An aspartate sits in a loop of this target, a urease from Bradyrhizobium, and the starting minibinder sets a tyrosine, a lysine and an arginine against it.

Target sequence: MDRNPSPGSHLTMRSDLSHNKGRGEVRSSNKMQLNLASATNDVTAMALQLRPNCEYCDKDLPPTSTEARICSYECTFCADCVETKLHNVCPNCGGGFAPRPIRPAHEWRPGACVGRQLPSDKRVHLKYSLEDIAAHSARIRDIPAQER

Starting binder sequence: NLIKEDLENYLTNKLARLLKENKEEEFLEEVEEYPDLSKELLEEIKKVLEKAMEEKKKYGGKPPSKEELKKDFKEMLDRYNRAKEEEEKSQ

Predicted complex (target, then binder):
């Protein structure tokens, strides 16, 4: 199972993480454990992508930032841009934003922390003109999020 | 003017990061992705980059402050916009 792409598009592949489960053999834990250890990072292959920057102003948004906001497709902007430029309308999908959760540095449960599921280093930038973004936001901002 | 402030902030944030990371050679390539920049404006942006690189070199690798970069971009954008307004009035 190969889930390595993290594009700015909606092409994120999501397949069944338990490939060895489909072998038809019940509970051969030794073979499954060996296969999993060599093949992939299987703990949270679909973990939220912690992107490094605001797409609008290019401000840094490290994993510990409380200013990061994300849309349902994980597009990432700072709180100031969301409020004052985008008016809670994602320029890529039209959806609203929520505060990005902070991935803990401490491993409270085995296998889950920012040191195990690393942040993205892929910076994403604006795709649309500022005039287009403003018009897009103006068209959508007054529609309740659940009706968009 | 909101659009000018947006470009000013974008340029400032990007150049400050790249100077700190010693990756200033990537600045113009990344800025070319910003929408609707004229070739003339890109040349003015390049001048601010060159000034900042020279200042960094002059001070032993210490980049100009983010506040100083913002001031330089603001002054450049103000001059650029005034020149374009005068050119358009004379046509």
């Amino acid at each position: 199972m190969d889930r390595n792409p993290s594009p700015g598009s909606h092409l994120t592949m999501r397949s069944d993480l338990s490939h060895n489960k489909g072998r038809g053999e019940v509970r051969s834990s030794n073979k499954m454990q060996l296969n999993l250890a060599s093949a992939t990072n299987d703990v949270t292959a679909m973990a939220l992508q912690l992107r490094p920057n605001c797409e609008y102003c290019d401000k840094d948004l490290p994993p510990t930032s409380t200013e990061a906001r994300i849309c349902s497709y994980e597009c990432t902007f700072c709180a100031d841009c969301v409020e004052t430029k985008l008016h809670n309308v994602c320029p890529n999908c039209g959806g609203g934003f929520a505060p990005r959760p902070i991935r803990p540095a401490h491993e409270w449960r085995p296998g889950a922390c920012v040191g195990r599921q690393l942040p993205s280093d892929k910076r994403v930038h604006l795709k649309y003109s500022l005039e287009d973004i403003a018009a897009h936001s103006a068209r959508i901002r007054d529609i309740p999020a659940q009706e968009r | 003017n909101l659009i000018k402030e947006d470009l000013e902030n974008y340029l400032t944030n990007k150049l400050a990061r790249l100077l700190k990371e010693n990756k200033e050679e990537e600045f113009l390539e990344e800025v070319e992705e910003y929408p609707d920049l004229s070739k003339e404006l890109l040349e003015e942006i390049k001048k601010v980059l060159e000034k900042a690189m020279e200042e960094k070199k002059k001070y032993g690798g210490k980049p100009p402050s983010k506040e100083e970069l913002k001031k330089d971009f603001k002054e450049m954008l103000d001059r650029y916009n005034r020149a374009k307004e005068e050119e358009e009035k004379s046509q």

The aspartate is the target's D58, met by Y10, K14 and R17 on the binder's first helix. The site also includes the target's neighbouring Y56 and C57, its helical K85, and a stretch from R123 to A134 that runs from loop into helix. Every structure and outcome here is computed, and none is confirmed by experiment. Substitutions are always in the binder, and each variant is compared with the incumbent, the best design so far.

What does D36N do in the loop after the binder's second helix? It is predicted to diminish binding. The binder's D36 only grazes the target's S129, and with asparagine the complex has no reliable placement. The substitution removes a negative charge while keeping the shape, but so faint a contact does not explain the loss.

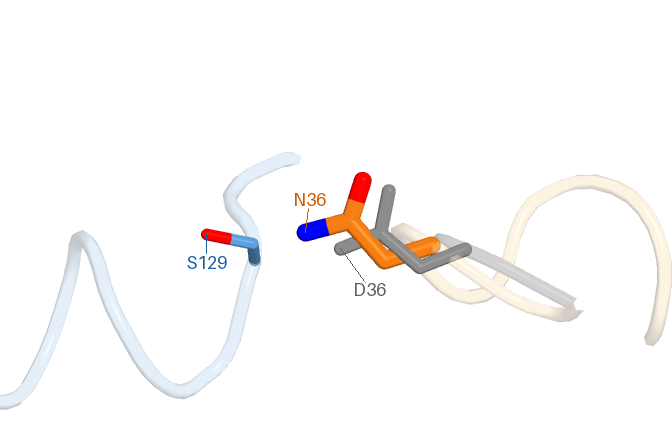
D36N beside the target's S129, with the old side chain gray, the new one orange and target residues blue, as in all the close-ups. Each close-up shows one of several predicted models, with close polar atoms joined by dashes; the description keeps to bonds found in a majority of the models.

How does I3L+N9S+Y10I+E30K fare? Predicted binding diminishes, and the starting design stays. On the binder's first helix, I3 rests on the target's L130, N9 brushes its C57 and Y10 lies against its D58. Lysine at binder position 30 would remove a like-charge pairing with that aspartate, yet the variant finds no dependable pose. Any benefit may be outweighed by the other substitutions, such as the loss of the tyrosine ring.

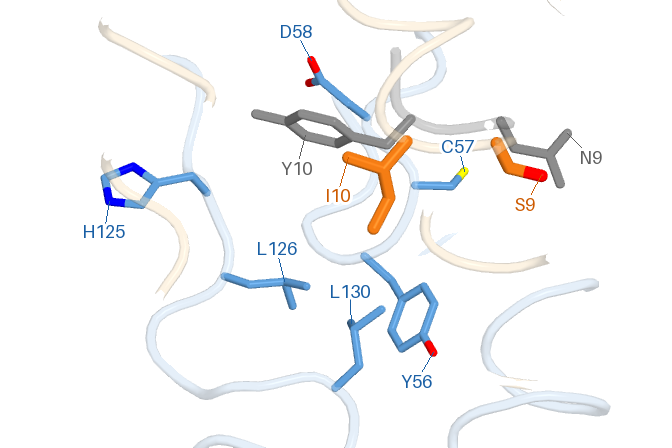
Y10I and N9S with the target's Y56, C57, D58, H125, L126 and L130.

What about L2S+I3M, at the start of the first helix? The pair is predicted to boost binding and becomes the incumbent. Serine, like the leucine before it, only skims the target's K85. Methionine keeps the contact with the target's L130 and also reaches its E131. A longer, flexible side chain plausibly fits this helical surface better, although the two substitutions are not tested apart.

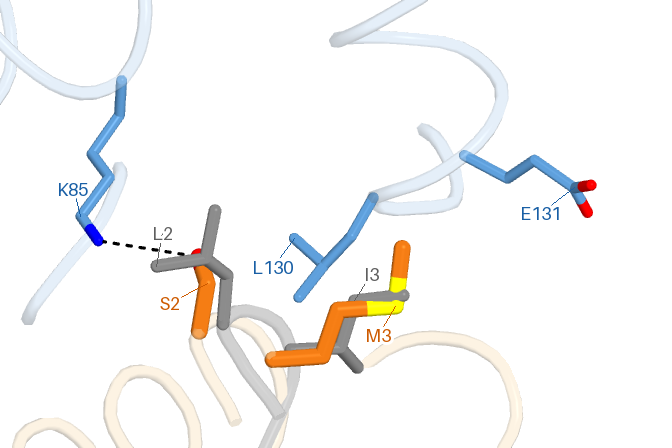
I3M and L2S with the target's K85, L130 and E131.

What follows from Y10F+R17K, both on the first helix? A large drop in binding is predicted. The incumbent's Y10 covers the target's C57 and D58, while its R17 forms a salt bridge with D58 and lies against the target's R123. The variant keeps the ring and the charge but cannot be placed with confidence, so the hydroxyl, the broad guanidinium group or both may matter.

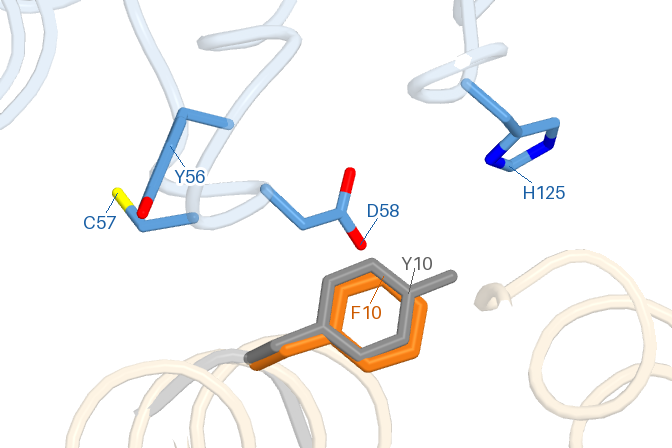
Y10F laid onto the earlier design's pose, with the target's Y56, C57, D58 and H125.

How does the same helix respond to Y10N+N13S? This variant is predicted to diminish binding sharply. The binder's N13 hydrogen-bonds to the backbone of the target's C57 and touches its K59. Serine may be too short to make that bond, and asparagine offers far less surface than the binder's Y10. No clear pose emerges to separate these possibilities.

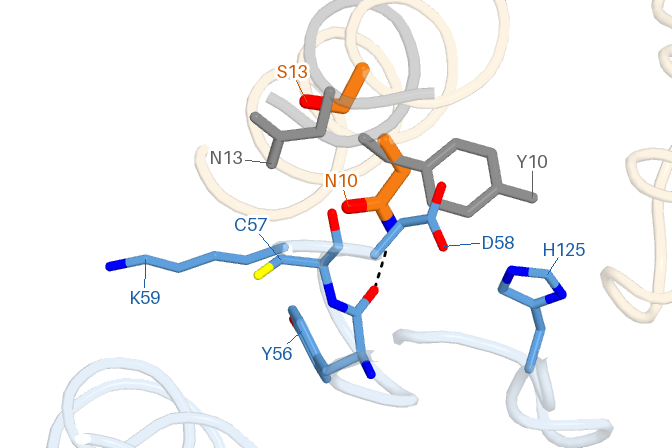
Y10N and N13S with the target's Y56, C57, D58, K59 and H125.

What is the effect of M3I+E30Y+E33H+Y34E? Modelled binding is greatly diminished, and the pose becomes uncertain. Isoleucine undoes the methionine that reaches the target's E131. The other substitutions alter the binder's second helix and loop, where E33 meets the target's H125 and Y34 grazes its L130. Glutamate seems a poor neighbour for leucine, but it cannot be singled out.

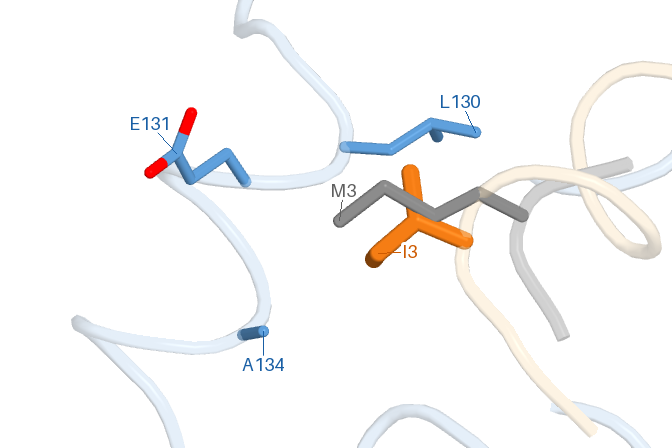
M3I with the target's L130, E131 and A134.

Where does D6E+E33D+Y34H+D36T lead? It is predicted to diminish binding by a wide margin, leaving no settled interface. The binder's D6 hydrogen-bonds to the target's Y56, forms a salt bridge with its K85 and touches its L130. Glutamate keeps the charge but extends it by one carbon, which could misalign those polar bonds. The substitutions near the target's H125, S129 and L130 may also contribute.

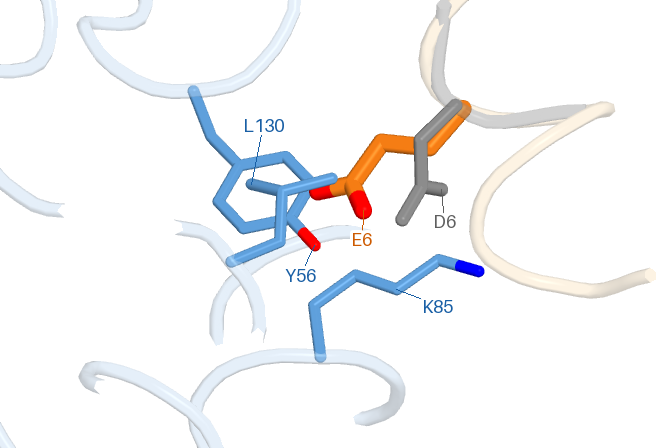
D6E laid onto the earlier design's pose, with the target's Y56, K85 and L130.

What does N9D+K14R do to the first helix? Predicted binding falls steeply. The incumbent's K14 forms a salt bridge with the target's D58, which a bulkier arginine might approach differently. Aspartate adds a negative charge at binder position 9, which brushes the target's C57, right beside that acid. Either could account for the lack of a trustworthy pose.

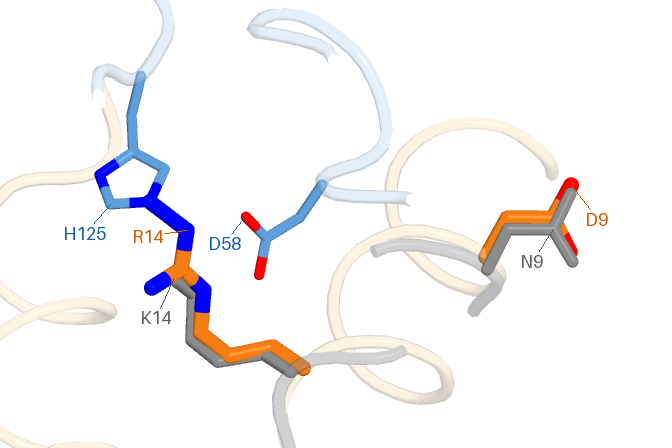
K14R and N9D with the target's D58 and H125.

And K14R+K39E+E55R+R82K? This combination is also predicted to diminish binding greatly, with no firm placement. The binder's K39, E55 and R82 lie in its third and fourth helices and have no steady target contact. Suspicion therefore falls on K14R and the salt bridge to the target's D58, though the distant substitutions could disturb the binder's own fold.

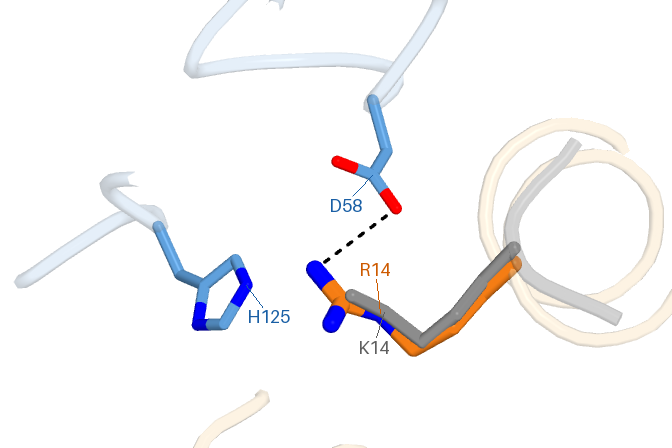
K14R with the target's D58 and H125.

How does K14Q+R17Y+E33Q+P35V compare with the incumbent? It is predicted to bind far more weakly. The binder loses both positive charges that pair with the target's D58. It also loses P35, whose rigid ring rests against the target's Y128 and S129. Since the pose is unresolved, the harm could arise at either patch.

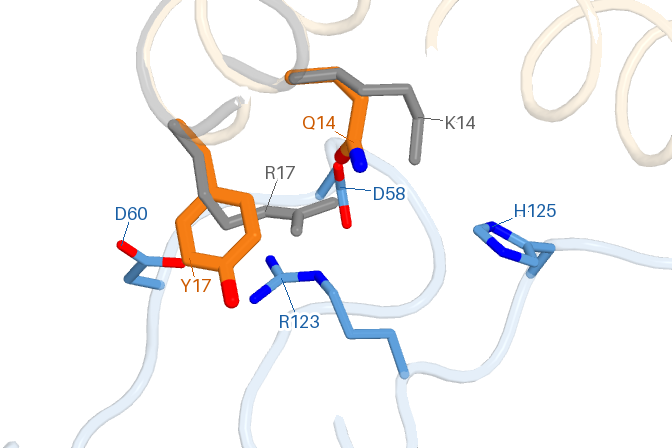
R17Y and K14Q laid onto the earlier design's pose, with the target's D58, D60, R123 and H125.

What comes of D6E+N13V+K14P+Y34M? The prediction is heavily diminished binding and no convincing complex. Valine has no side-chain group to hydrogen-bond with the backbone of the target's C57. Proline removes a charge facing the target's D58 and tends to break helices. With the binder's D6 lengthened and its Y34 replaced too, no single cause can be assigned.

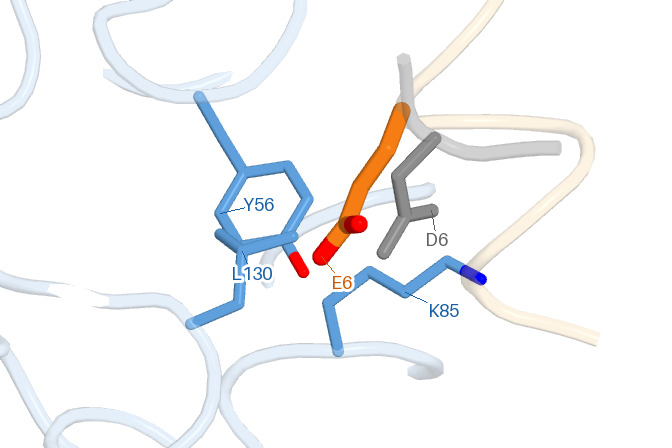
D6E laid onto the earlier design's pose, with the target's Y56, K85 and L130.

What does D36N do now that the incumbent carries S2 and M3? Here it is predicted to diminish binding severely. The binder's D36 again has only a glancing contact with the target's S129, and asparagine again leaves the pose in doubt. The contacts offer no explanation for an effect this large.

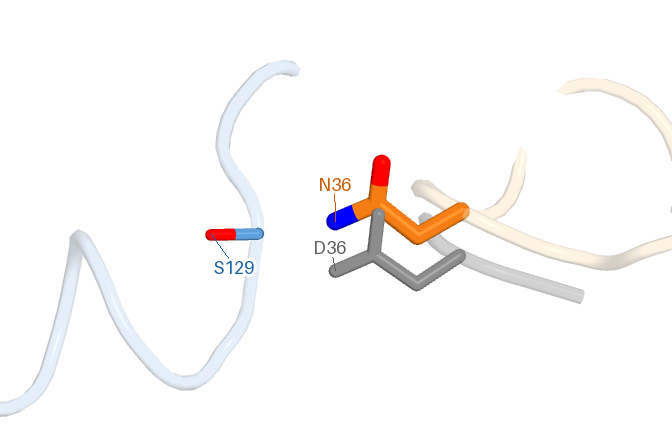
D36N with the target's S129.

How does S2K+R17H+E30D+E33I turn out? Binding is predicted to diminish substantially, and the binder has no assured position. Histidine is shorter than arginine and mostly neutral, so it is unlikely to keep the salt bridge to the target's D58. Lysine brings a like charge toward the target's K85, aspartate retains one near its D58, and isoleucine puts a nonpolar group by its H125.

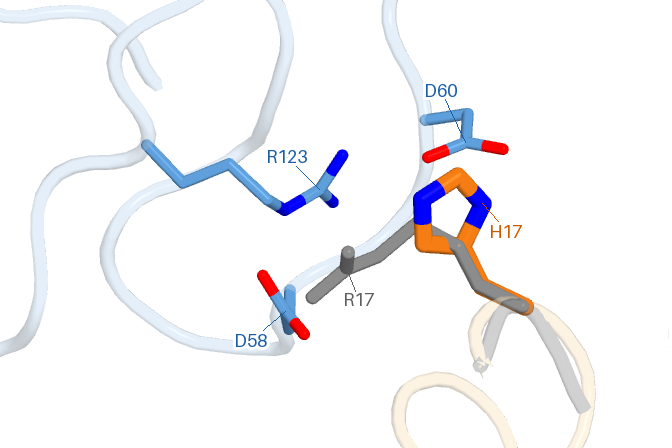
R17H laid onto the earlier design's pose, with the target's D58, D60 and R123.

What happens with K14L+E33Q? Computed binding is much diminished. Leucine suits a helix but cannot form a salt bridge with the target's D58, and glutamine removes the charge beside the target's H125. No credible pose results. The lost salt bridge is a plausible cause, though neither substitution appears alone.

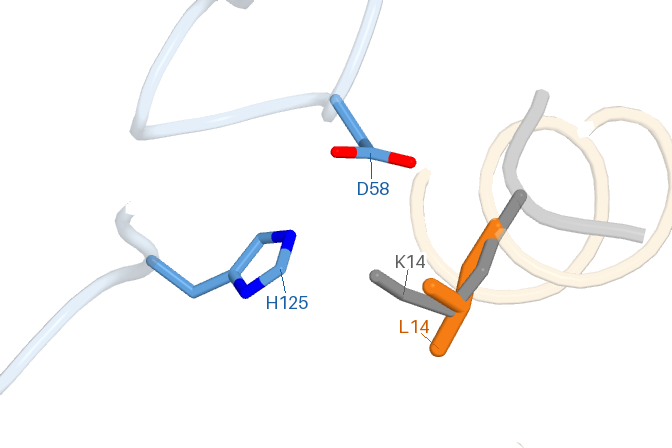
K14L with the target's D58 and H125.

What does K14Q+R17T+E30Q+Y34W bring? It is predicted to diminish binding strongly, with the docking left undetermined. The binder's E30 no longer presents a like charge to the target's D58, but both salt bridges to that residue are given up as well. Neutral polar groups may be inadequate partners for the acid. Tryptophan also adds bulk near the target's L130.

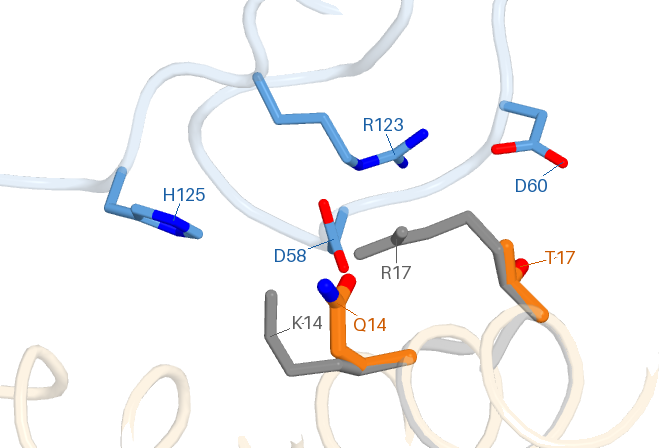
R17T and K14Q laid onto the earlier design's pose, with the target's D58, D60, R123 and H125.

How does the binder take D6L+Y10R+R17I+P35F? A major loss of binding is predicted, and no pose is well supported. Leucine cannot make the polar bonds to the target's Y56 and K85, nor isoleucine the salt bridge to its D58. Arginine at binder position 10 could in principle pair with that acid, but it replaces the ring lying there. Phenylalanine probably reshapes the loop facing the target's Y128 and S129.

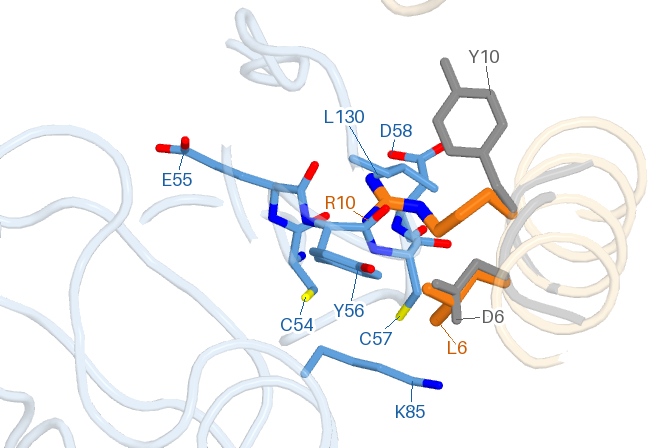
D6L and Y10R with the target's C54, E55, Y56, C57, D58, K85 and L130.

What does Y34H do by itself in the binder's loop? It is predicted to boost binding greatly and becomes the incumbent. Where tyrosine only grazes the target's L130, histidine nestles against both L126 and L130. The binder's P35 gains the target's L126 and K127, and the binder's D36 settles against the target's S129, while the binder's D6 loses touch with the target's L130.

The smaller ring seems to let the whole loop sit closer. Y34H also appears in the earlier D6E+E33D+Y34H+D36T variant, where its companions apparently mask the benefit.

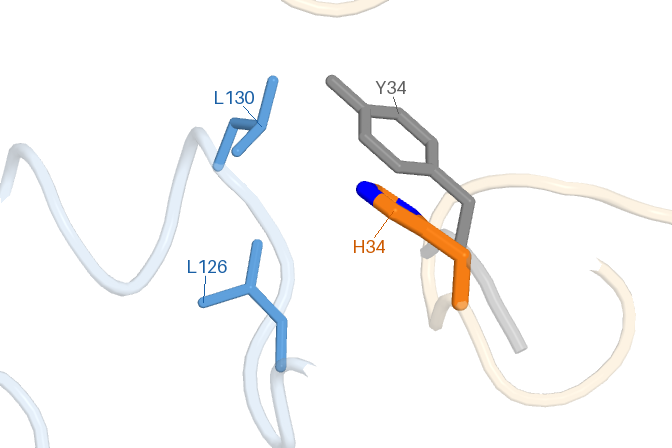
Y34H with the target's L126 and L130.

What is the result of L11F+D36N+L37V+K39P? Together they are predicted to boost binding, and all are carried forward. Like the aspartate before it, the binder's N36 touches the target's S129 and hydrogen-bonds to the backbone of its L130. It also lies against that leucine and hydrogen-bonds to the target's E131, while the binder's H34 loses its contact with the target's L126. Binder positions 11, 37 and 39 have no steady target contact before or after.

An amide can donate a hydrogen bond to glutamate, whereas aspartate would repel it. Yet D36N alone lowers predicted binding in both earlier designs, so any benefit probably depends on H34 or on the accompanying substitutions.

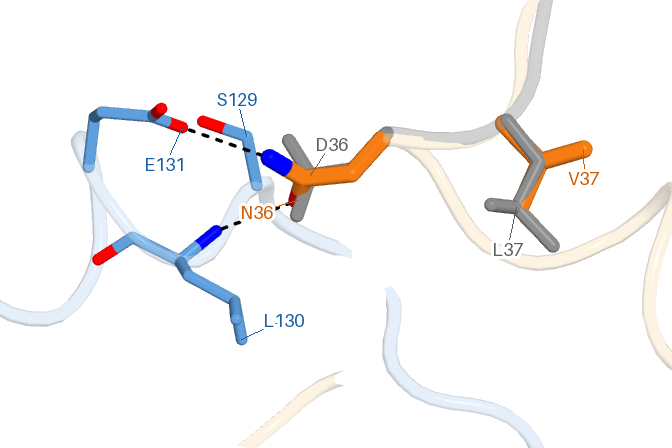
D36N and L37V with the target's S129, L130 and E131.

How does L7I+Y10P+K14P+R17Y fare on the first helix? It is predicted to diminish binding drastically, and the incumbent stands. The binder's L7 rests on the target's L130, while its Y10, K14 and R17 surround the target's D58. The variant removes both salt bridges and puts two prolines into the helix, which probably explains why no reliable complex is found.

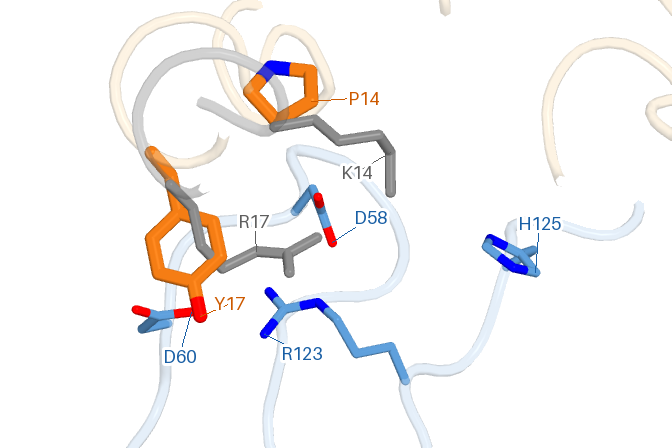
K14P and R17Y laid onto the earlier design's pose, with the target's D58, D60, R123 and H125.

The best design overall carries L2S+I3M+L11F+Y34H+D36N+L37V+K39P. It is predicted to bind far better than the starting design, and its interface is modelled with confidence.

Final binder sequence: NSMKEDLENYFTNKLARLLKENKEEEFLEEVEEHPNVSPELLEEIKKVLEKAMEEKKKYGGKPPSKEELKKDFKEMLDRYNRAKEEEEKSQ

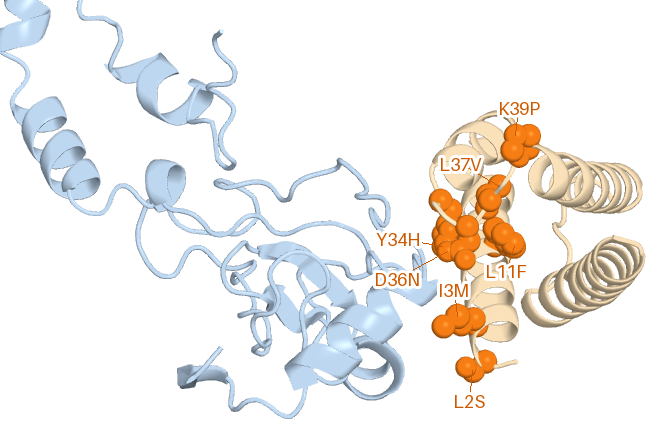
The whole final complex, with the target pale blue, the binder pale orange and the side chains that differ from the start as orange spheres.

The predictions favor a first helix that keeps its partners for the target's Y56 to D58 loop. That means a short acid at binder position 6 for the target's Y56 and K85, tyrosine at 10 over its C57 and D58, and asparagine at 13 for the backbone of its C57. Lysine at binder position 14 and arginine at 17 supply the salt bridges to the target's D58. Every variant altering these positions lowers predicted binding, although each has several substitutions, so their individual importance is inferred.

Along the target's L126 to E131 stretch, the predictions favor a close fit. The binder's nonpolar M3 and L7 cover the target's L130, and the binder's P35 lies along the target's loop, with E33 nearby on the target's H125. A compact histidine at binder position 34 is the one gain traced to a single substitution. Asparagine at binder position 36 bonds to the target's E131, but is favored only together with H34, F11, V37 and P39.

The predictions argue against removing the positive charges around the target's D58, putting prolines in the binder's first helix, or assuming that a similar side chain will serve equally well at these contacts.